# Designing a minibinder against a Planctomycetota isomerase

The target was 1-(5-phosphoribosyl)-5-[(5-phosphoribosylamino)methylideneamino] imidazole-4-carboxamide isomerase from Planctomycetota.

Target sequence: MDILPAIDLIDGKCVRLVQGRYDRQITYKDDPTAQAAAFVAAGARWLHVVDLEGAKAGRPVNTPAVAAIARQFPELNIELGGGIRNEEAIVAMLEAGVTRLILGSSAVKDFEWFSRMAQSYPFRLVLGLDARGAKVATDGWLQQGGLDLFEFAEQAADLPIAAIVYTDISKDGMLAGPNLERTARLVQAVNRPVVAAGGVTTVEDVFNLKSIGAAGAIIGRALYEGSITLEEALVAAG

Starting binder sequence: MKEYVFPVANDLVIIRTNGDEEEARKVLVAVLKARRKVEKDPEKLEDLKELLKEIKKQGIEIESENGKFKNV

The two are predicted to dock like this:
């Protein structure tokens, strides 16, 4: 199982949004490349990056910071989300050295377009699947289109996508453990790698995600606050 | 006895046991957690020593190439 330490970007810095609020930020590191270096030194093979300004703007904003990480660590696999809503953005981020791209709202709102992009860039796209309960959320989680989480995941799994990143919105940033039940159901429902996000806090959470067949776990706040080390997570995931 | 090798940052940790790889993994994770607790609170050193003593009593050997991990 892969461990993906998380970097969220605002103004070229590593941050965390307090309760998803852009007006309430915690800066963890001024230099994202220095943060990536610390994760690589601990043994990371993956990095999960979110361009938070890009997500808000609907276009890539922190490209120079992402490109700097990719240049410094050419063997590091980088997964990037935020503001990737057209083919020009896909090409630009792949050229910047990003391994795979997370598409969330754009994939939900225009599945035909997402299907064409997944076929044009096979195994380079990731479905970002944010949900509250069993319903898919979009647009900063303000829209509930009545779309069933599992039905949509099954439909997307027929495409040549690299993975599905599942985020339980209620668990995100809460240090309260991941949604093991829904993650396990997704793993059983689709023949694509399922990566769990939100609430991964302890080594026990990592063991539990591995035991249900998750392909990866994204760890954010818990790493920065020291409730788990990356070394512990990597050994547990092994 | 079987030998299981785990990369930990820039080190290789070797666990020798009659158990399987998953048991060896759980043992190494327990040691890493105990070491993290000592880094935050040096008074936890006795808890780490007790853990290493119990692991050795179970016939499990731990060492590393950099010498940072051992229970002998």
């Amino acid at each position: 199982m892969d461990i993906l330490p998380a970097i969220d970007l605002i103004d070229g810095k590593c941050v965390r949004l307090v309760q998803g609020r852009y007006d309430r930020q915690i800066t963890y590191k001024d230099d994202p490349t220095a943060q990536a270096a610390a994760f690589v030194a601990a043994g990371a093979r993956w990095l999960h990056v979110v361009d938070l300004e890009g997500a808000k703007a609907g276009r890539p904003v922190n490209t120079p910071a992402v490109a700097a990480i990719a240049r410094q660590f050419p063997e590091l696999n980088i997964e990037l989300g935020g503001g990737i809503r057209n083919e020009e953005a896909i090409v630009a981020m792949l050229e910047a050295g990003v391994t795979r791209l997370i598409l969330g709202s754009s994939a939900v709102k225009d599945f035909e377009w997402f299907s064409r992009m997944a076929q044009s860039y096979p195994f380079r796209l990731v479905l970002g699947l944010d949900a509250r309960g069993a319903k898919v959320a979009t647009d900063g989680w303000l829209q509930q289109g009545g779309l069933d989480l599992f039905e949509f995941a099954e439909q997307a799994a027929d495409l040549p996508i690299a993975a599905i990143v599942y985020t339980d919105i209620s668990k995100d940033g809460m240090l309260a453990g991941p949604n093991l039940e829904r993650t396990a159901r997704l793993v059983q429902a689709v023949n694509r790698p399922v990566v769990a996000a939100g609430g991964v806090t302890t080594v026990e959470d990592v063991f539990n995600l591995k035991s249900i067949g998750a392909a990866g776990a994204i760890i954010g706040r818990a790493l920065y606050e020291g409730s788990i080390t990356l070394e512990e997570a990597l050994v547990a995931a092994g | 006895m079987k030998e299981y090798v785990f990369p930990v940052a820039n080190d290789l940790v070797i666990i020798r046991t009659n158990g399987d790889e998953e048991e060896a993994r759980k043992v190494l994770v327990a040691v890493l957690k105990a070491r993290r607790k000592v880094e935050k609170d040096p008074e936890k050193l006795e808890d780490l020593k007790e853990l290493l003593k119990e692991i050795k009593k179970q016939g499990i050997e731990i060492e590393s190439e950099n010498g940072k991990f051992k229970n002998v």

All structures and outcomes described here were computational predictions about the binding interface, not measurements.

## The binder's first helix

Glutamine in place of Lys40 was evaluated for its effect on binding, and the prediction was favorable. Both residues hydrogen-bonded to the backbone of target Gly226, in a loop. The benefit may have come through binder Arg36, which gained a hydrogen bond to the backbone of target Ser227 and packing against Ile228. This mutant became the working design.

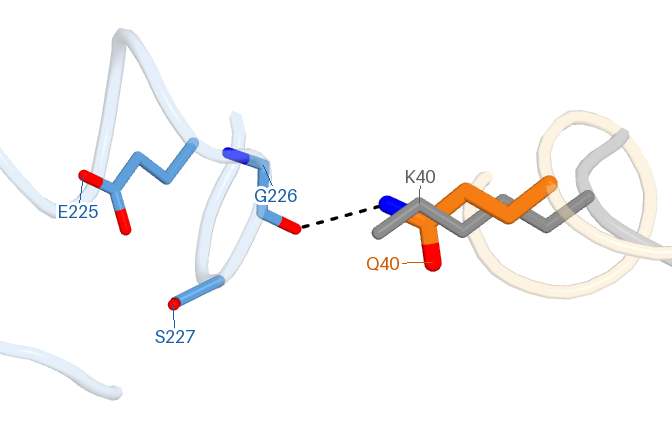
Glutamine in place of Lys40 near target Glu225, Gly226 and Ser227, with the old side chain gray, the new one orange and target residues blue. Throughout, dashed lines are the polar contacts of just the one model drawn; some don't hold up in repeat predictions, and the text doesn't count them.

With aspartate in place of Lys33, the binder was predicted to fall far short of the working design. Lysine had formed a salt bridge with target Glu204, whereas aspartate brought a negative charge close to target Glu232. Repulsion was a likely cause, and Lys33 stayed.

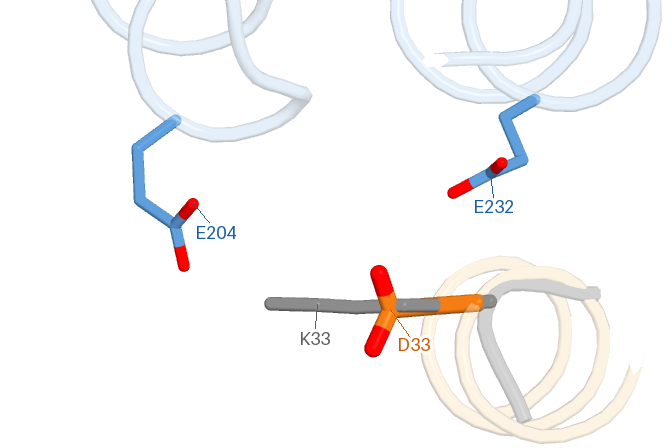
Aspartate in place of Lys33, with target Glu204 and Glu232.

The mutant with arginine in place of Leu32 was, as modelled, a much weaker binder. Leucine had rested against Glu232 and Val235 on a target helix, and with arginine no reliable complex emerged. A long, charged side chain probably suited this partly nonpolar patch poorly.

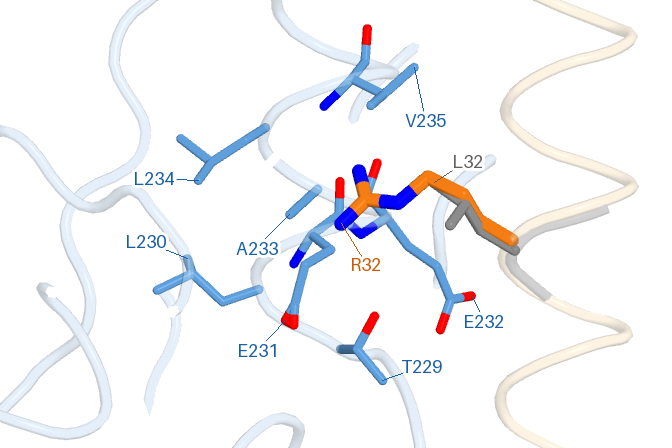
Arginine in place of Leu32, overlaid on the earlier design's pose beside target Glu231, Glu232 and Val235.

## The loop and strand alongside the helix

For tyrosine in place of Ala9, the prediction in short was much worse binding. The small alanine, in a binder loop, had sat against target Ala42. The mutant could not be placed with confidence, perhaps because there was no room for an aromatic ring.

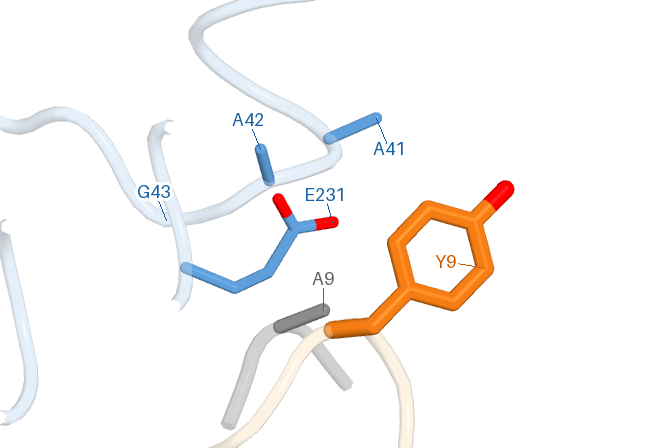
Tyrosine in place of Ala9, with target Ala41, Ala42, Gly43 and Glu231.

If lysine went in place of Arg25, the working design was expected to remain by far the better binder. From the binder helix, lysine still reached target Phe207, Val235 and the Gly238 backbone, but lost the hydrogen bond to the Val235 backbone and the packing against Ala236 and Gly238. Binder Val29 and Arg36 also lost contacts. Arginine's branched head can bridge backbone carbonyls, which may explain why positive charge alone was not enough.

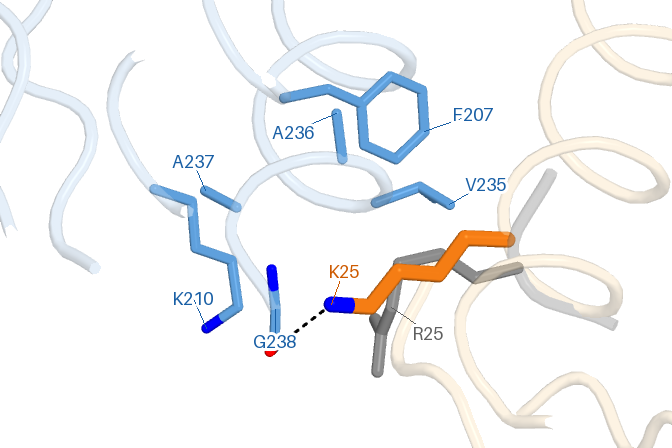
Lysine in place of Arg25, with target Phe207, Lys210, Val235 and Gly238.

The computed verdict on arginine in place of Phe6, together with leucine in place of Val29, was sharply reduced binding. Phe6, on the binder's first strand, had only grazed target Val235, while Val29 had occupied a hydrophobic patch formed by target Val203, Phe207, Val235 and Ala236. No dependable structure emerged, and this mutant alone could not show which substitution was responsible.

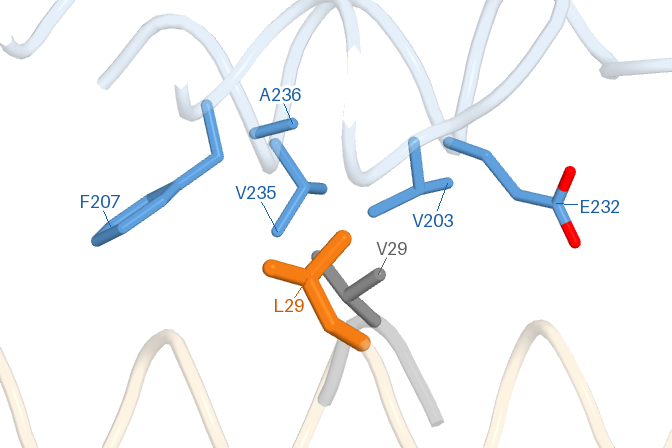
Leucine in place of Val29, with target Val203, Phe207, Val235 and Ala236.

## The helix opposite the target's glutamates

Valine in place of Lys26 and glutamate in place of Lys33 were evaluated together, and the prediction was strongly unfavorable. Lys26 had leaned on target Phe207, and Lys33 had paired with target Glu204. The new arrangement was uncertain. The result resembled that of aspartate at position 33, although valine could have contributed.

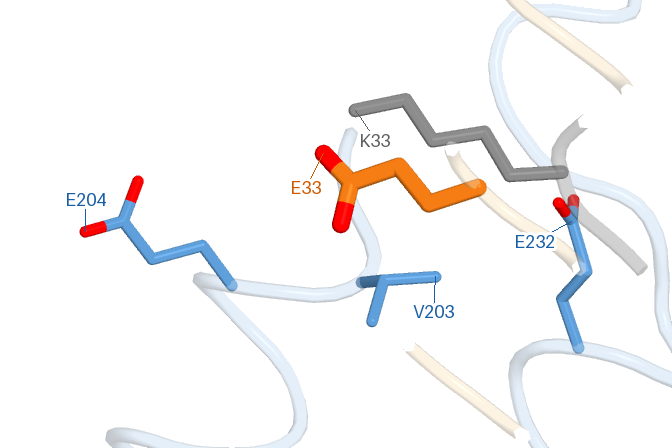
Glutamate in place of Lys33, with target Val203, Glu204 and Glu232.

As long as it carried valine in place of Arg36, the binder was predicted to lag far behind the working design. Arginine had hydrogen-bonded to the backbone of target Gly226 and Ser227, lain against Ile228 and Thr229, and formed a salt bridge with Glu232. A short, nonpolar valine could supply none of those polar bonds, and the model found no convincing fit.

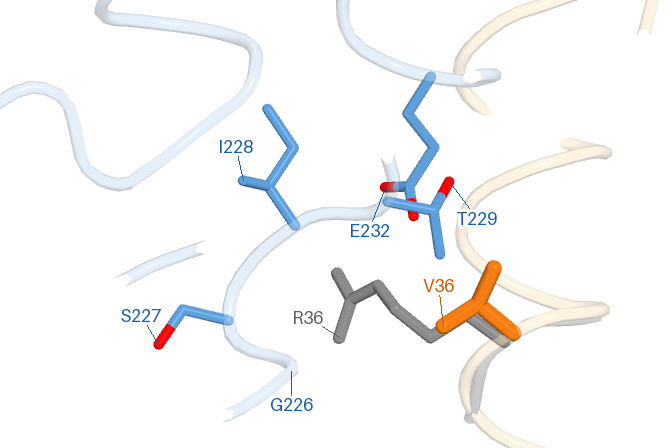
Valine in place of Arg36, overlaid on the earlier design's pose beside target Gly226 to Thr229 and Glu232.

Modelled with the target, the mutant with valine in place of Leu32 and arginine in place of Lys33 seemed a far weaker binder. Its placement was too uncertain to reveal new contacts. Valine may have been too short to reach target Glu232 and Val235 as leucine had, but the lysine paired with target Glu204 had changed as well.

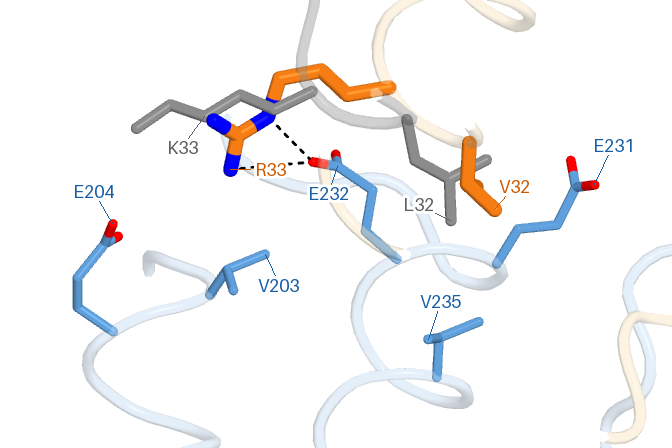
Valine in place of Leu32 and arginine in place of Lys33, with target Glu204, Glu232 and Val235.

Put briefly, glutamine in place of Arg36 meant much worse predicted binding. Glutamine can donate hydrogen bonds, yet like valine it gave no trustworthy complex. Spanning the target's loop backbone and Glu232 apparently called for arginine's reach, its charge or both.

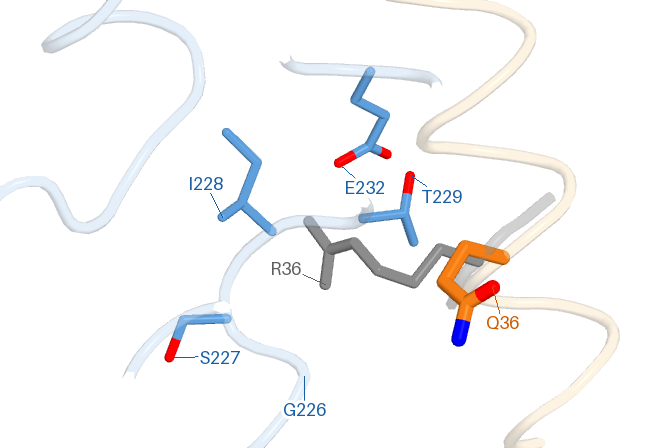
Glutamine in place of Arg36, with target Gly226, Ser227 and Glu232.

## The strand, the loop and the hydrophobic patch

With phenylalanine in place of Val8 and leucine in place of Ala9, the prediction left the working design as much the better binder. Val8 had met target Glu231, and Ala9 target Ala42. Both substitutions added bulk, so crowding was plausible, but the mutant had no well-defined placement and neither could be blamed alone.

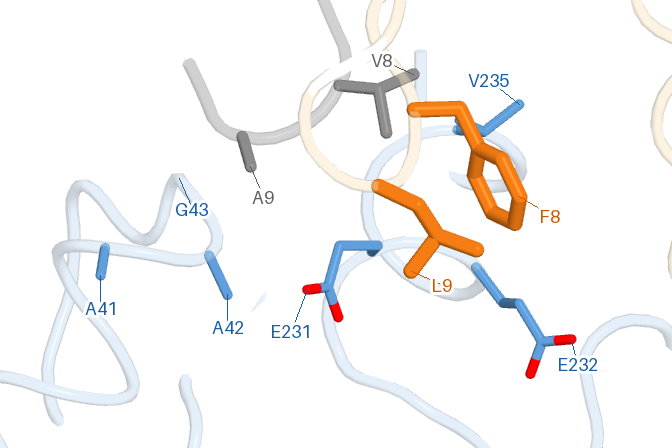
Phenylalanine in place of Val8 and leucine in place of Ala9, with target Ala42 and Glu231.

The computed verdict on leucine in place of Val29, this time alone, was improved binding. Leucine kept the contacts with target Val203, Phe207, Val235 and Ala236 and also reached Glu232. Fuller coverage of the patch presumably outweighed the packing lost by binder Arg25, against target Ala236 and Gly238, and by binder Lys26, against target Phe207. The result also implicated arginine at position 6 in the earlier paired loss. Leu29 joined Gln40 in the working design.

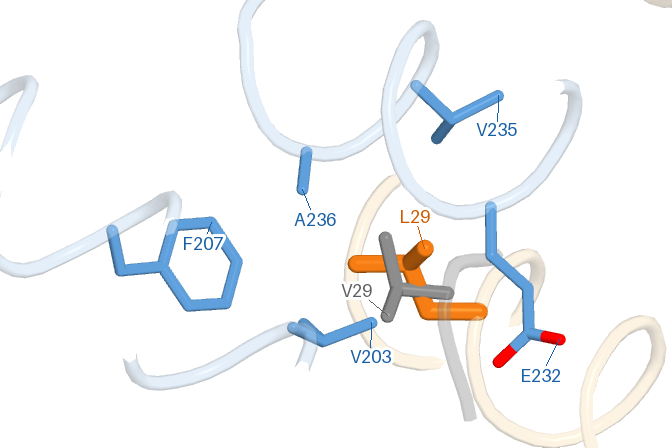
Leucine in place of Val29, with target Val203, Phe207, Glu232, Val235 and Ala236.

Aspartate in place of Glu23 and asparagine in place of Lys26 were evaluated as a pair, and the computed call was favorable. Position 23 made no lasting contact before or after. Lys26 no longer had a stable partner either, and asparagine merely brushed target Phe207. The contacts did not explain the gain, and both substitutions were carried forward.

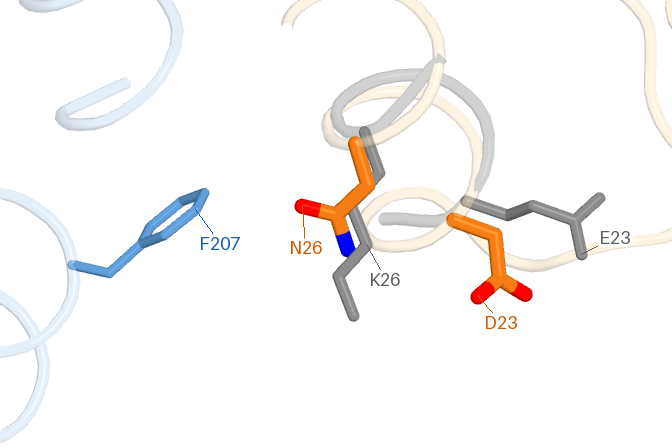
Aspartate in place of Glu23 and asparagine in place of Lys26, with target Phe207.

With glycine in place of Arg25, the binder was expected to underperform the working design by a wide margin. Glycine removed the side chain that had covered target Phe207 and bonded to the backbone of Val235 and Gly238. It may also have loosened the binder helix, and no credible complex was found.

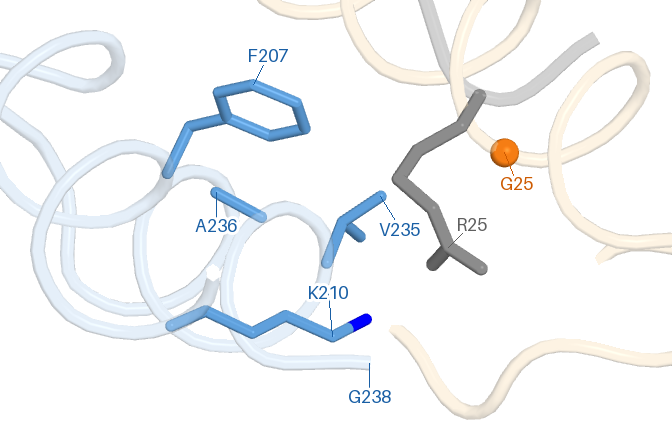
Glycine in place of Arg25, with target Phe207, Val235 and Gly238.

The mutant with valine in place of Ala9 appeared in the model to bind far more weakly. Even this modest enlargement beside target Ala42 left the binder without a clear position. Together with the tyrosine and leucine mutants, it suggested that the loop had little room to spare.

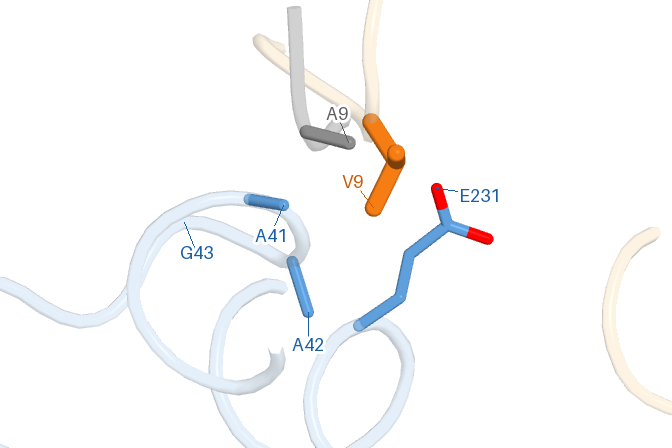
Valine in place of Ala9, with target Ala41, Ala42 and Gly43.

For glutamate in place of Arg25 with lysine in place of Leu29, the short answer was much worse predicted binding. The complex was unresolved, so neither substitution could be singled out. Glutamate might have attracted target Lys210 but could not donate arginine's hydrogen bonds, while lysine would have brought charge into the hydrophobic patch.

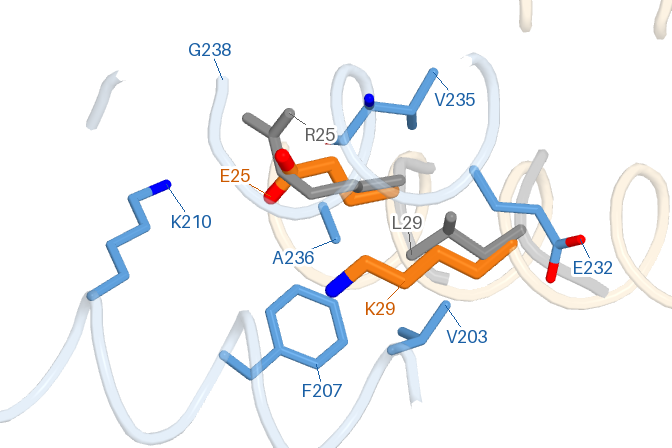
Glutamate in place of Arg25 and lysine in place of Leu29, overlaid on the earlier design's pose beside target Val203, Phe207, Lys210 and Val235.

If arginine alone went in place of Lys33, the mutant was predicted to roughly match the working design. By now Lys33 had lost its salt bridge, and both side chains only skimmed target Glu232. This tolerance pointed to valine at position 32 in the earlier paired loss, although the background had since changed. Lysine was kept.

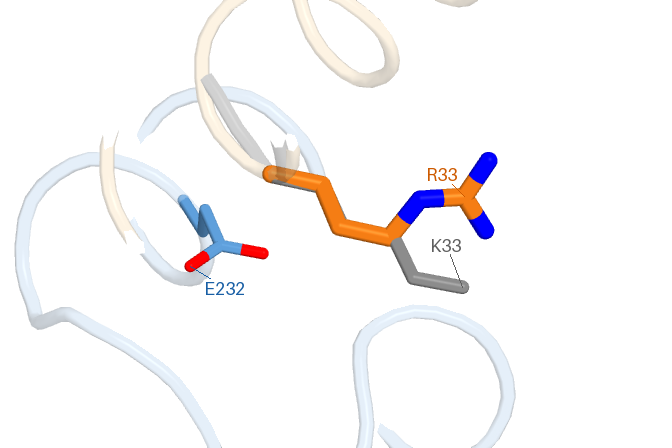
Arginine in place of Lys33, with target Glu232.

## The interface as a whole

The best design carried Asp23, Asn26, Leu29 and Gln40. It had a confidently modelled interface and was predicted to bind far better than the starting design.

Final binder sequence: MKEYVFPVANDLVIIRTNGDEEDARNVLLAVLKARRKVEQDPEKLEDLKELLKEIKKQGIEIESENGKFKNV

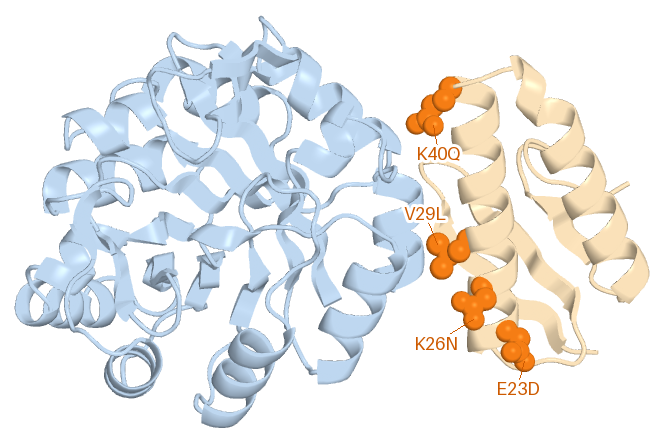
The whole final complex, with the target pale blue, the binder pale orange and the side chains that differ from the start as orange spheres.

The predictions favored a binder helix with a nonpolar center and an arginine on either side. Leu28, Leu29 and Leu32 gathered around target Val235, with leucine preferred to valine at position 29. Arg25 and Arg36 held the target's backbone, and Arg36 also paired with target Glu232. At the edges, the models favored glutamine at 40, the pairing of Asp23 with Asn26, and the small Val8 and Ala9, while position 33 accepted lysine or arginine. They argued against replacing either flanking arginine, enlarging Ala9 or putting an acid at 33. Charge in the nonpolar center was also disfavored, as probably were a shorter side chain at 32 and arginine at 6.